# Antibody side chains against a phage head closure protein

The target was a phage head closure protein from Anaerostipes hadrus, possibly a single domain of it: MSRTYDRPISIQRINETTETWEDAYKVHASINKTKADNQYLDAGSIRSKKNLTFEIRYFSDLEDISFNLQAYRIIYQGVPFSIEDYDDYMLQHRSVKILGVSY

The starting antibody Fv was: VH: QVQLQQSGPELVRPGVSVKISCKGSGHNFIDFPLHWVRQSHVKSLEWIGVIAFYSGYTNYNQRFKGKATMTVDKSSSTAYLELARLTSEDSAIYYCSRMGLRFSGGKSYWGQGTTLTVSS VL: DIMLTQSPLSLPVSLGDQASISCRSSQGLLHSNGNNLLEWYLQKPGQSPKLLIYKASNRASGVPDRFSGSGSGTDFILKISRVEAEDLGVYYCFQQLSKSPTFGGGTKLEIK

Every structure here was predicted, and every verdict on binding came from computed assessments of those interfaces rather than from measurement.

## CDR-H2 and its neighbours

We began with H:F32L and H:Y57K. (H: and L: mark the antibody's heavy and light chains, each numbered sequentially; unprefixed residues are the target's.) In CDR-H1, H:Phe32 lay against Ile14, Glu16 and Glu19, while in CDR-H2, H:Tyr57 covered Leu69, Gln70, Glu84 and Asp85. This candidate was far less likely to bind than the starting baseline, by the model, and could not be placed reliably. Giving up both broad aromatic surfaces may have been too costly.

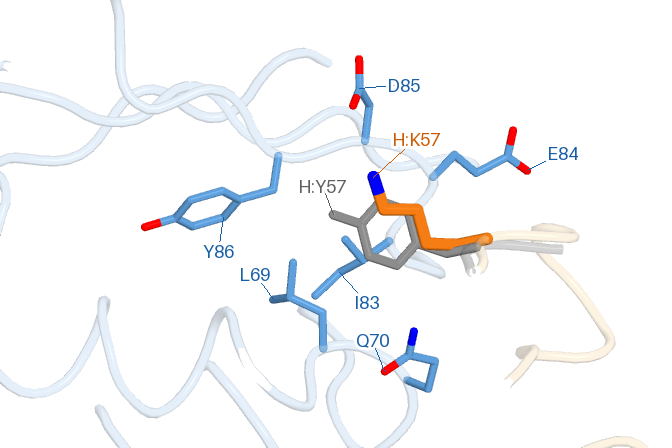
H:Y57K laid onto the earlier pose near Leu69, Gln70 and Glu84, with the old side chain gray, the new one orange and target residues blue. These views use one predicted model apiece and draw its polar contacts as dashes; the text goes by what most predictions agree on, which may be fewer bonds.

Next came H:S55Y with H:F103L. H:Ser55 sat against Ser82 and Glu84 and hydrogen-bonded to the backbone of Ile83; H:Phe103, in CDR-H3, only grazed Asp64 and Tyr72. The pair was predicted to destabilize the complex severely, and no dependable pose emerged. A tyrosine may be too bulky where serine tucked against the target's strand.

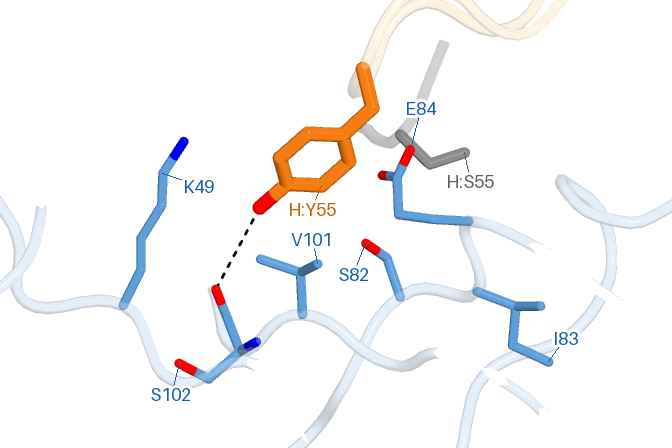
H:S55Y beside Ser82, Ile83 and Glu84.

Another candidate changed both CDR-H2 residues by that strand, the serine and the tyrosine, with H:S55K and H:Y57H. It underperformed in silico. H:His57 kept Leu69 and hydrogen-bonded to Gln70 and the Glu84 backbone. H:Lys55, however, lost the bond to Ile83 and reached Val101, close to Lys49. The missing bond and the neighbouring positive charges plausibly outweighed what histidine offered.

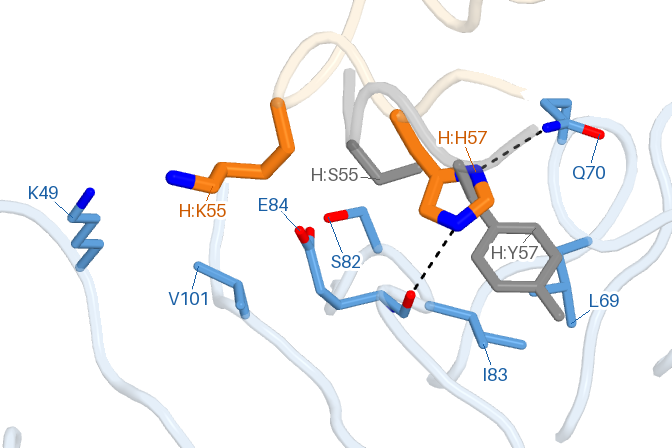
H:Y57H and H:S55K among Lys49, Gln70, Ile83 and Glu84.

## Around the target's Glu16 and Gln70

With the original still the baseline, we turned to H:A52L and H:L101F. H:Ala52 rested on Gln70 in a target helix. H:Leu101, in CDR-H3, touched Ile14 and Glu16 and made a backbone hydrogen bond to Glu16. These mutations were expected to hurt badly, leaving the binding mode uncertain. Both added bulk at existing contacts, so crowding is a reasonable guess.

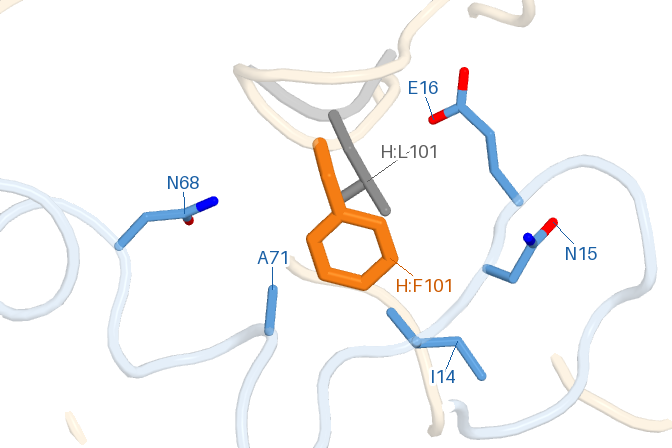
H:L101F superimposed on the earlier pose near Ile14 and Glu16.

H:S55A then took away the hydroxyl beside Ile83, and H:S104Y enlarged a CDR-H3 serine that just brushed Glu16. By the model, binding became much less likely, with no trustworthy arrangement of the complex. Alanine cannot make serine's side-chain hydrogen bond, although the new tyrosine could equally have been responsible.

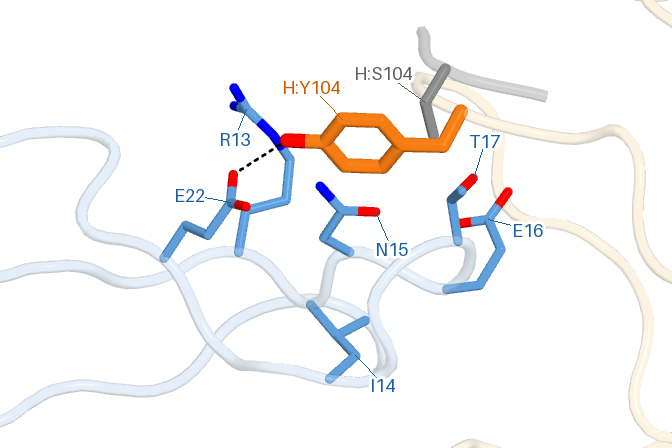
H:S104Y near Asn15, Glu16 and Thr17.

H:F32Y added a hydroxyl to the ring facing Ile14, Glu16 and Glu19. Its partner, H:G105K, replaced a glycine whose backbone hydrogen-bonded to Glu16. The candidate underperformed heavily in silico and found no convincing placement. Lysine might seem a natural match for glutamate, but the loop may have needed glycine's backbone freedom.

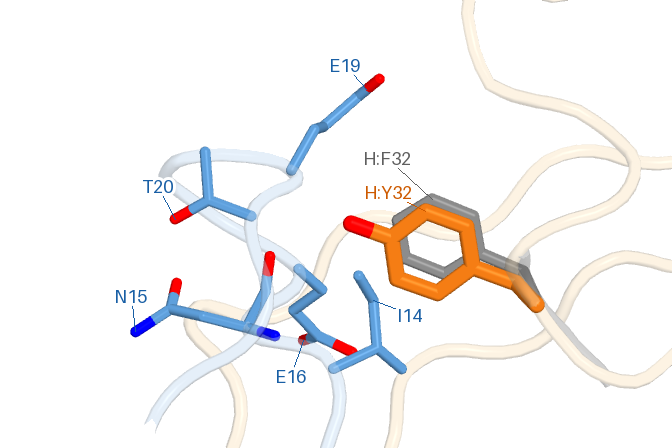
H:F32Y overlaid on the earlier pose beside Ile14, Glu16 and Glu19.

We then saw H:P33Q, at a proline lying against Gln70 and Ala71, together with H:S104V, at the serine skirting Glu16. The prediction was a strongly destabilized complex of uncertain geometry. Proline restricts the backbone, so its removal could have loosened CDR-H1, while valine brought a nonpolar group toward an acidic residue.

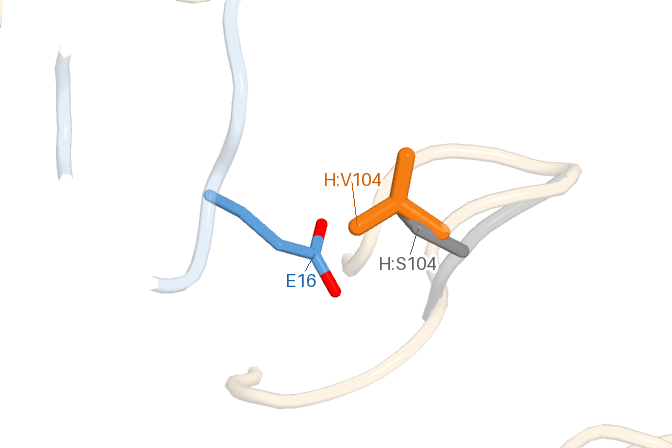
H:S104V set onto the earlier pose next to Glu16.

H:G105N revisited the glycine bonded to Glu16, and L:H31M replaced a CDR-L1 histidine that touched and hydrogen-bonded to Asp64. Together they were expected to hurt greatly, and the model settled on no reliable pose. Methionine is a poor hydrogen-bond partner for aspartate, and even asparagine may not have suited the glycine's place.

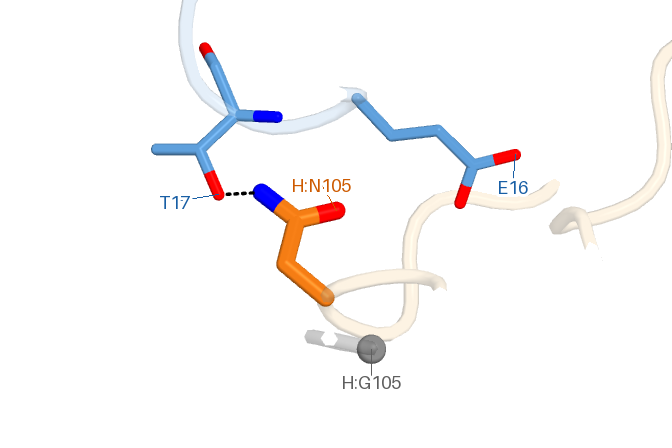
H:G105N beside Glu16 and Thr17.

H:P33S and H:A52I both changed residues resting on Gln70, the proline also reaching Ala71. This candidate was far less likely to bind, by the model, and its position on the target was unresolved. As with leucine earlier, isoleucine may have overfilled the alanine's space, and the proline's rigidity was gone too.

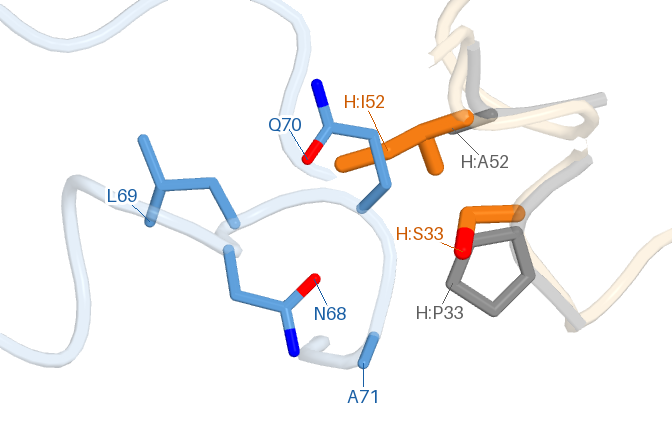
H:P33S and H:A52I laid onto the earlier pose by Leu69, Gln70 and Ala71.

## CDR-L3 and the heavy-chain loops

The following candidate carried H:L101T, at the leucine touching Ile14 and Glu16, and L:L97R, at a CDR-L3 leucine that scarcely reached Phe67. It outperformed the baseline in silico. H:Thr101 let go of Ile14 but kept the backbone bond to Glu16 and added a side-chain hydrogen bond to it. L:Arg97 remained marginal.

Elsewhere, H:Arg102 settled against Asp64 and the H:Gly105 backbone bonded to Thr17. H:Asn28 lost its bond to Glu19, H:Asp31 left Trp21, and H:Lys107 left Glu16. A small hydroxyl-bearing residue probably suited Glu16 better than leucine had, though neither mutation was tested alone. Both were carried into the new baseline.

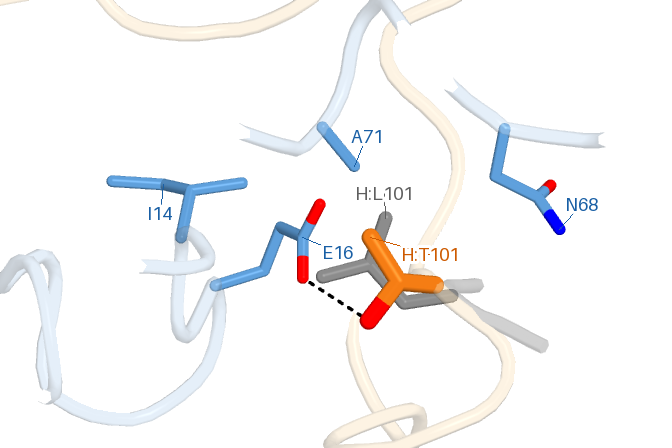
H:L101T beside Ile14 and Glu16.

On that background came H:Y54V and L:S98A. H:Tyr54 had leaned on Tyr103, and L:Ser98 had only glanced off Phe67. The pair was predicted to stabilize the complex. H:Val54 reached Ser82 as well as Tyr103, and H:Asp31 returned to Trp21, now with a hydrogen bond. L:Ala98 stayed at the fringe. The compact valine may have let the heavy chain seat more closely, although the credit belonged to the pair. This candidate became the baseline.

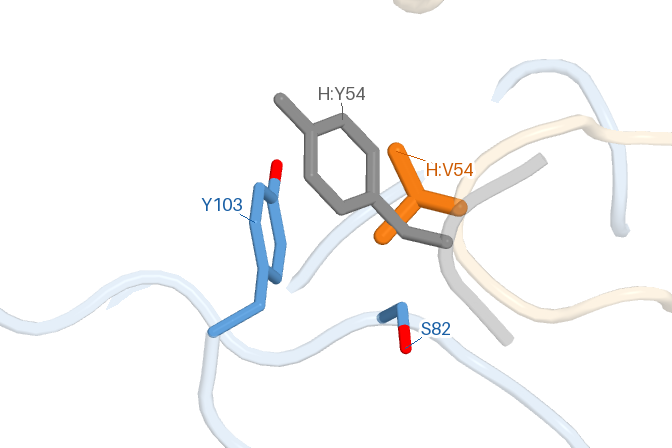
H:Y54V with Ser82 and Tyr103.

## CDR-H1 and the rim of the interface

H:F32L next appeared with H:S104A. The phenylalanine still met Ile14, Glu16 and Glu19, and in this baseline H:Ser104 touched Asn15 and hydrogen-bonded to Glu16. The candidate underperformed in silico by a wide margin. H:Leu32 kept the same neighbours, but H:Ala104 lost the hydrogen bond and drew back. New backbone-directed bonds, from H:Asn28 to Glu19 and H:Lys107 to Thr17, apparently did not compensate. Leucine may also have covered its neighbours less well than a flat ring.

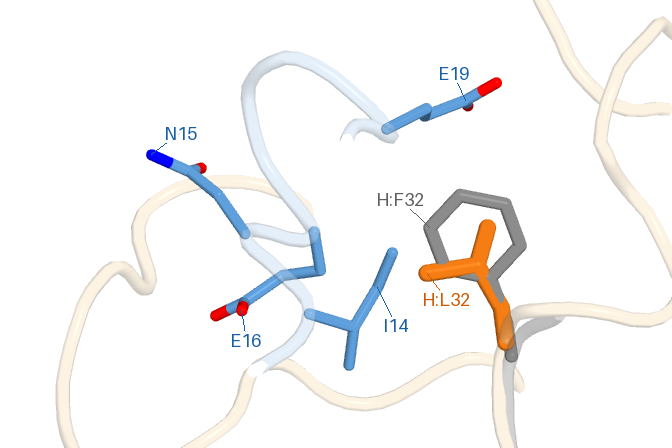
H:F32L among Ile14, Asn15, Glu16 and Glu19.

The same H:F32L mutation was then paired with H:V50P, at a CDR-H2 valine touching Gln70. The combination was expected to hurt substantially. H:Pro50 still reached Gln70, but H:Leu32 lost Glu16, H:Ala52 lost Gln70, and H:Asp31 came away from Trp21. Such scattered losses suggested a shift across both loops, perhaps aided by proline straining the backbone.

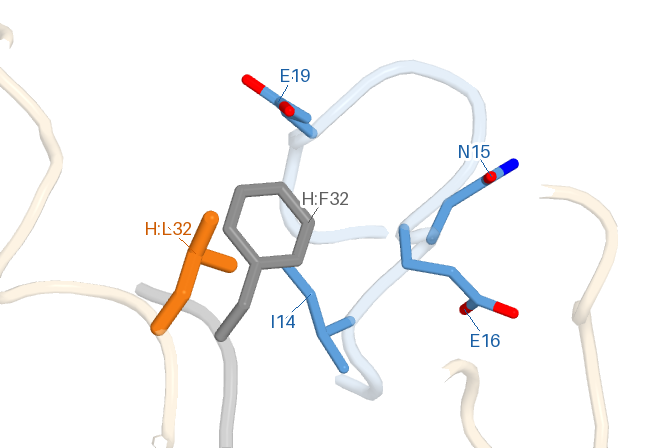
H:F32L facing Ile14, Glu16 and Glu19.

H:F32Y returned to that ring, alongside H:V54Y, which put the original tyrosine back in place of the valine touching Ser82 and Tyr103. Binding was much less likely, by the model. H:Tyr32 no longer met Glu19, and H:Tyr54 gave up Ser82. Since the earlier design bearing H:Tyr54 had trailed by less, the added hydroxyl on H:Tyr32 probably contributed.

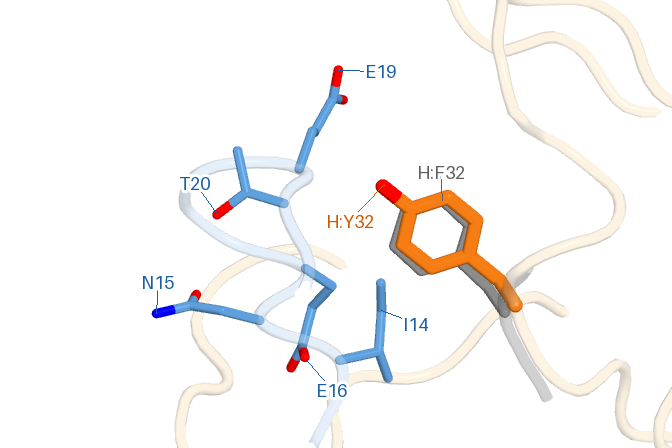
H:F32Y near Ile14, Glu16 and Glu19.

Another candidate combined H:F32L with H:F103S, replacing both the ring over Ile14 and one that now rested against Arg13 and Asp64. A large destabilization was predicted, and the model could not dock the antibody with confidence. Serine would leave most of the space filled by H:Phe103 empty, which may have compounded the change in CDR-H1.

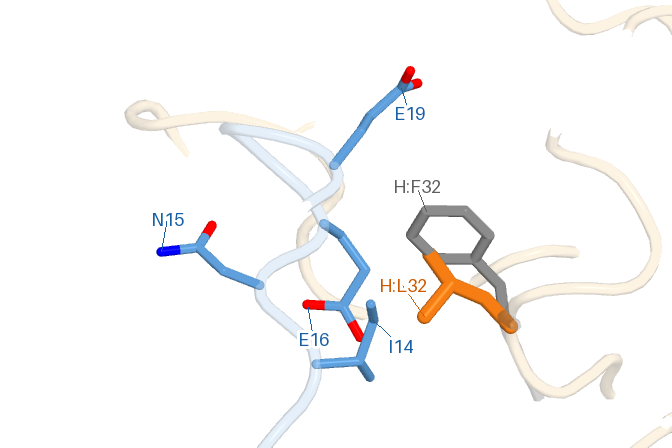
H:F32L superimposed on the earlier pose by Ile14, Glu16 and Glu19.

H:F32G removed the side chain over Ile14 entirely, while H:M99K put a positive charge at a CDR-H3 methionine that hardly reached Glu16. In silico, the candidate underperformed drastically and lacked a credible pose. Any attraction between lysine and glutamate seemingly could not make up for the missing ring, and the lysine may itself have fitted poorly.

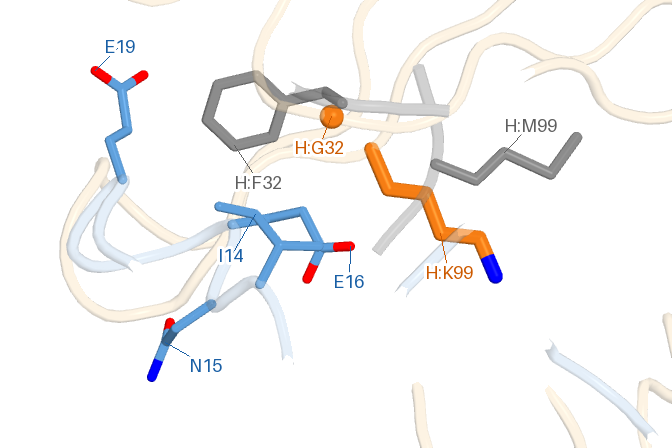
H:F32G and H:M99K overlaid on the earlier pose near Ile14, Glu16 and Glu19.

H:S104A, at the serine bonded to Glu16, was also tried with L:K99S, at a CDR-L3 lysine lying on Phe67. These mutations were expected to hurt. L:Ser99 still touched Phe67 and H:Ala104 still touched Asn15, but the hydrogen bond to Glu16 was gone, a likely source of the loss. The penalty was smaller than when H:S104A accompanied H:F32L, which again cast suspicion on replacing the phenylalanine.

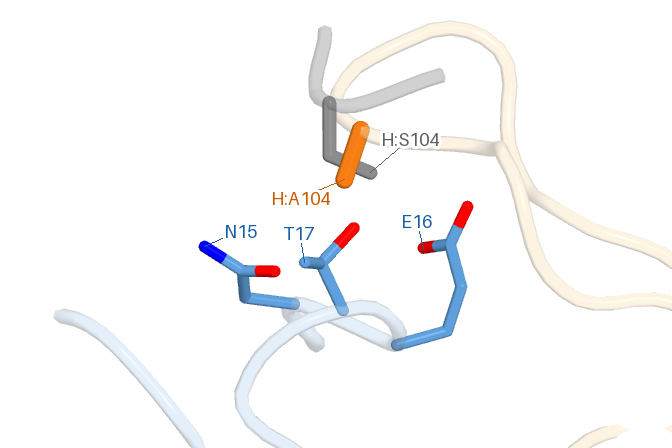
H:S104A beside Asn15, Glu16 and Thr17.

H:Y109E and L:A98G changed peripheral residues, a CDR-H3 tyrosine just within reach of Glu19 and an alanine skimming Phe67. The model found this candidate far less likely to bind and gave it no secure placement. Such faint contacts did not explain the result; repulsion from Glu19 or a looser CDR-L3 were possibilities.

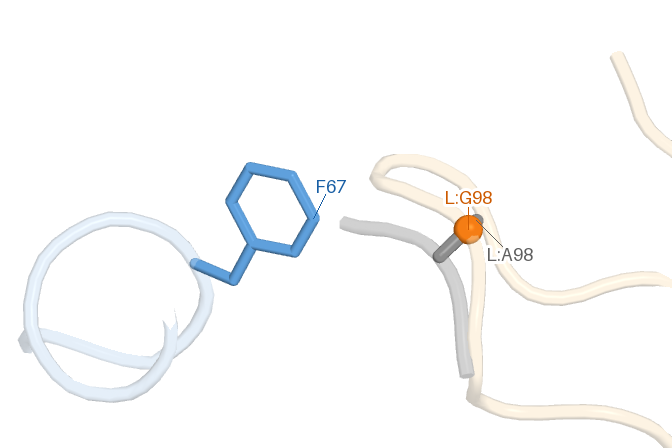
L:A98G laid onto the earlier pose beside Phe67.

## What the target wants from a binder

The best design carried H:Y54V, H:L101T, L:L97R and L:S98A, and it outperformed the start in silico with a confidently predicted interface: VH: QVQLQQSGPELVRPGVSVKISCKGSGHNFIDFPLHWVRQSHVKSLEWIGVIAFVSGYTNYNQRFKGKATMTVDKSSSTAYLELARLTSEDSAIYYCSRMGTRFSGGKSYWGQGTTLTVSS VL: DIMLTQSPLSLPVSLGDQASISCRSSQGLLHSNGNNLLEWYLQKPGQSPKLLIYKASNRASGVPDRFSGSGSGTDFILKISRVEAEDLGVYYCFQQRAKSPTFGGGTKLEIK

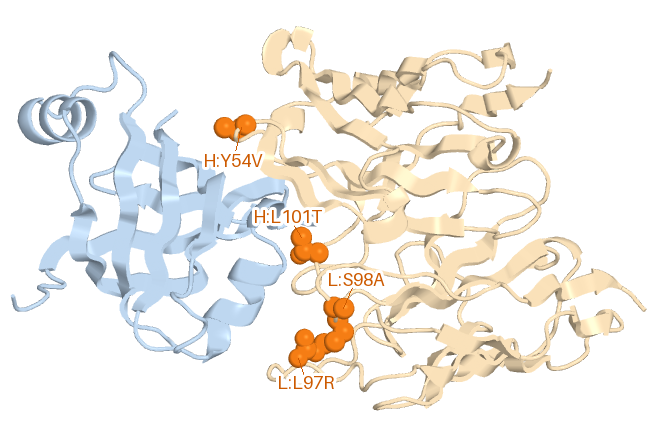
The whole final complex, with the target pale blue, the antibody pale orange and the side chains that differ from the start as orange spheres.

Mutations always came in pairs, so single-position preferences remain inferences. The predictions favored a heavy-chain interface centred on the target's Glu16 loop, with the small hydrogen-bonding residues H:Thr101 and H:Ser104 at the glutamate and H:Gly105 bonding to Thr17. They favored H:Phe32 over Ile14, Glu16 and Glu19, since every candidate with leucine, tyrosine or glycine there fell far behind.

Around Gln70, the predictions favored compact H:Pro33, H:Val50 and H:Ala52, together with aromatic H:Tyr57. By Ser82 and Ile83, they favored a short nonpolar H:Val54 and the hydroxyl of H:Ser55. Salt bridges from H:Arg98 to Glu19 and H:Arg102 to Asp64 were retained but never tested. H:Asp31 at Trp21, H:Phe103 against Arg13 and Asp64, and L:Lys99 on Phe67 completed the modelled footprint.

The predictions argued against adding bulk at H:Ala52, H:Ser55 or H:Gly105, bringing more positive charge toward Lys49, stripping the aromatic rings at H:Phe32, H:Tyr57 or H:Phe103, and giving up the hydrogen bonds to Glu16.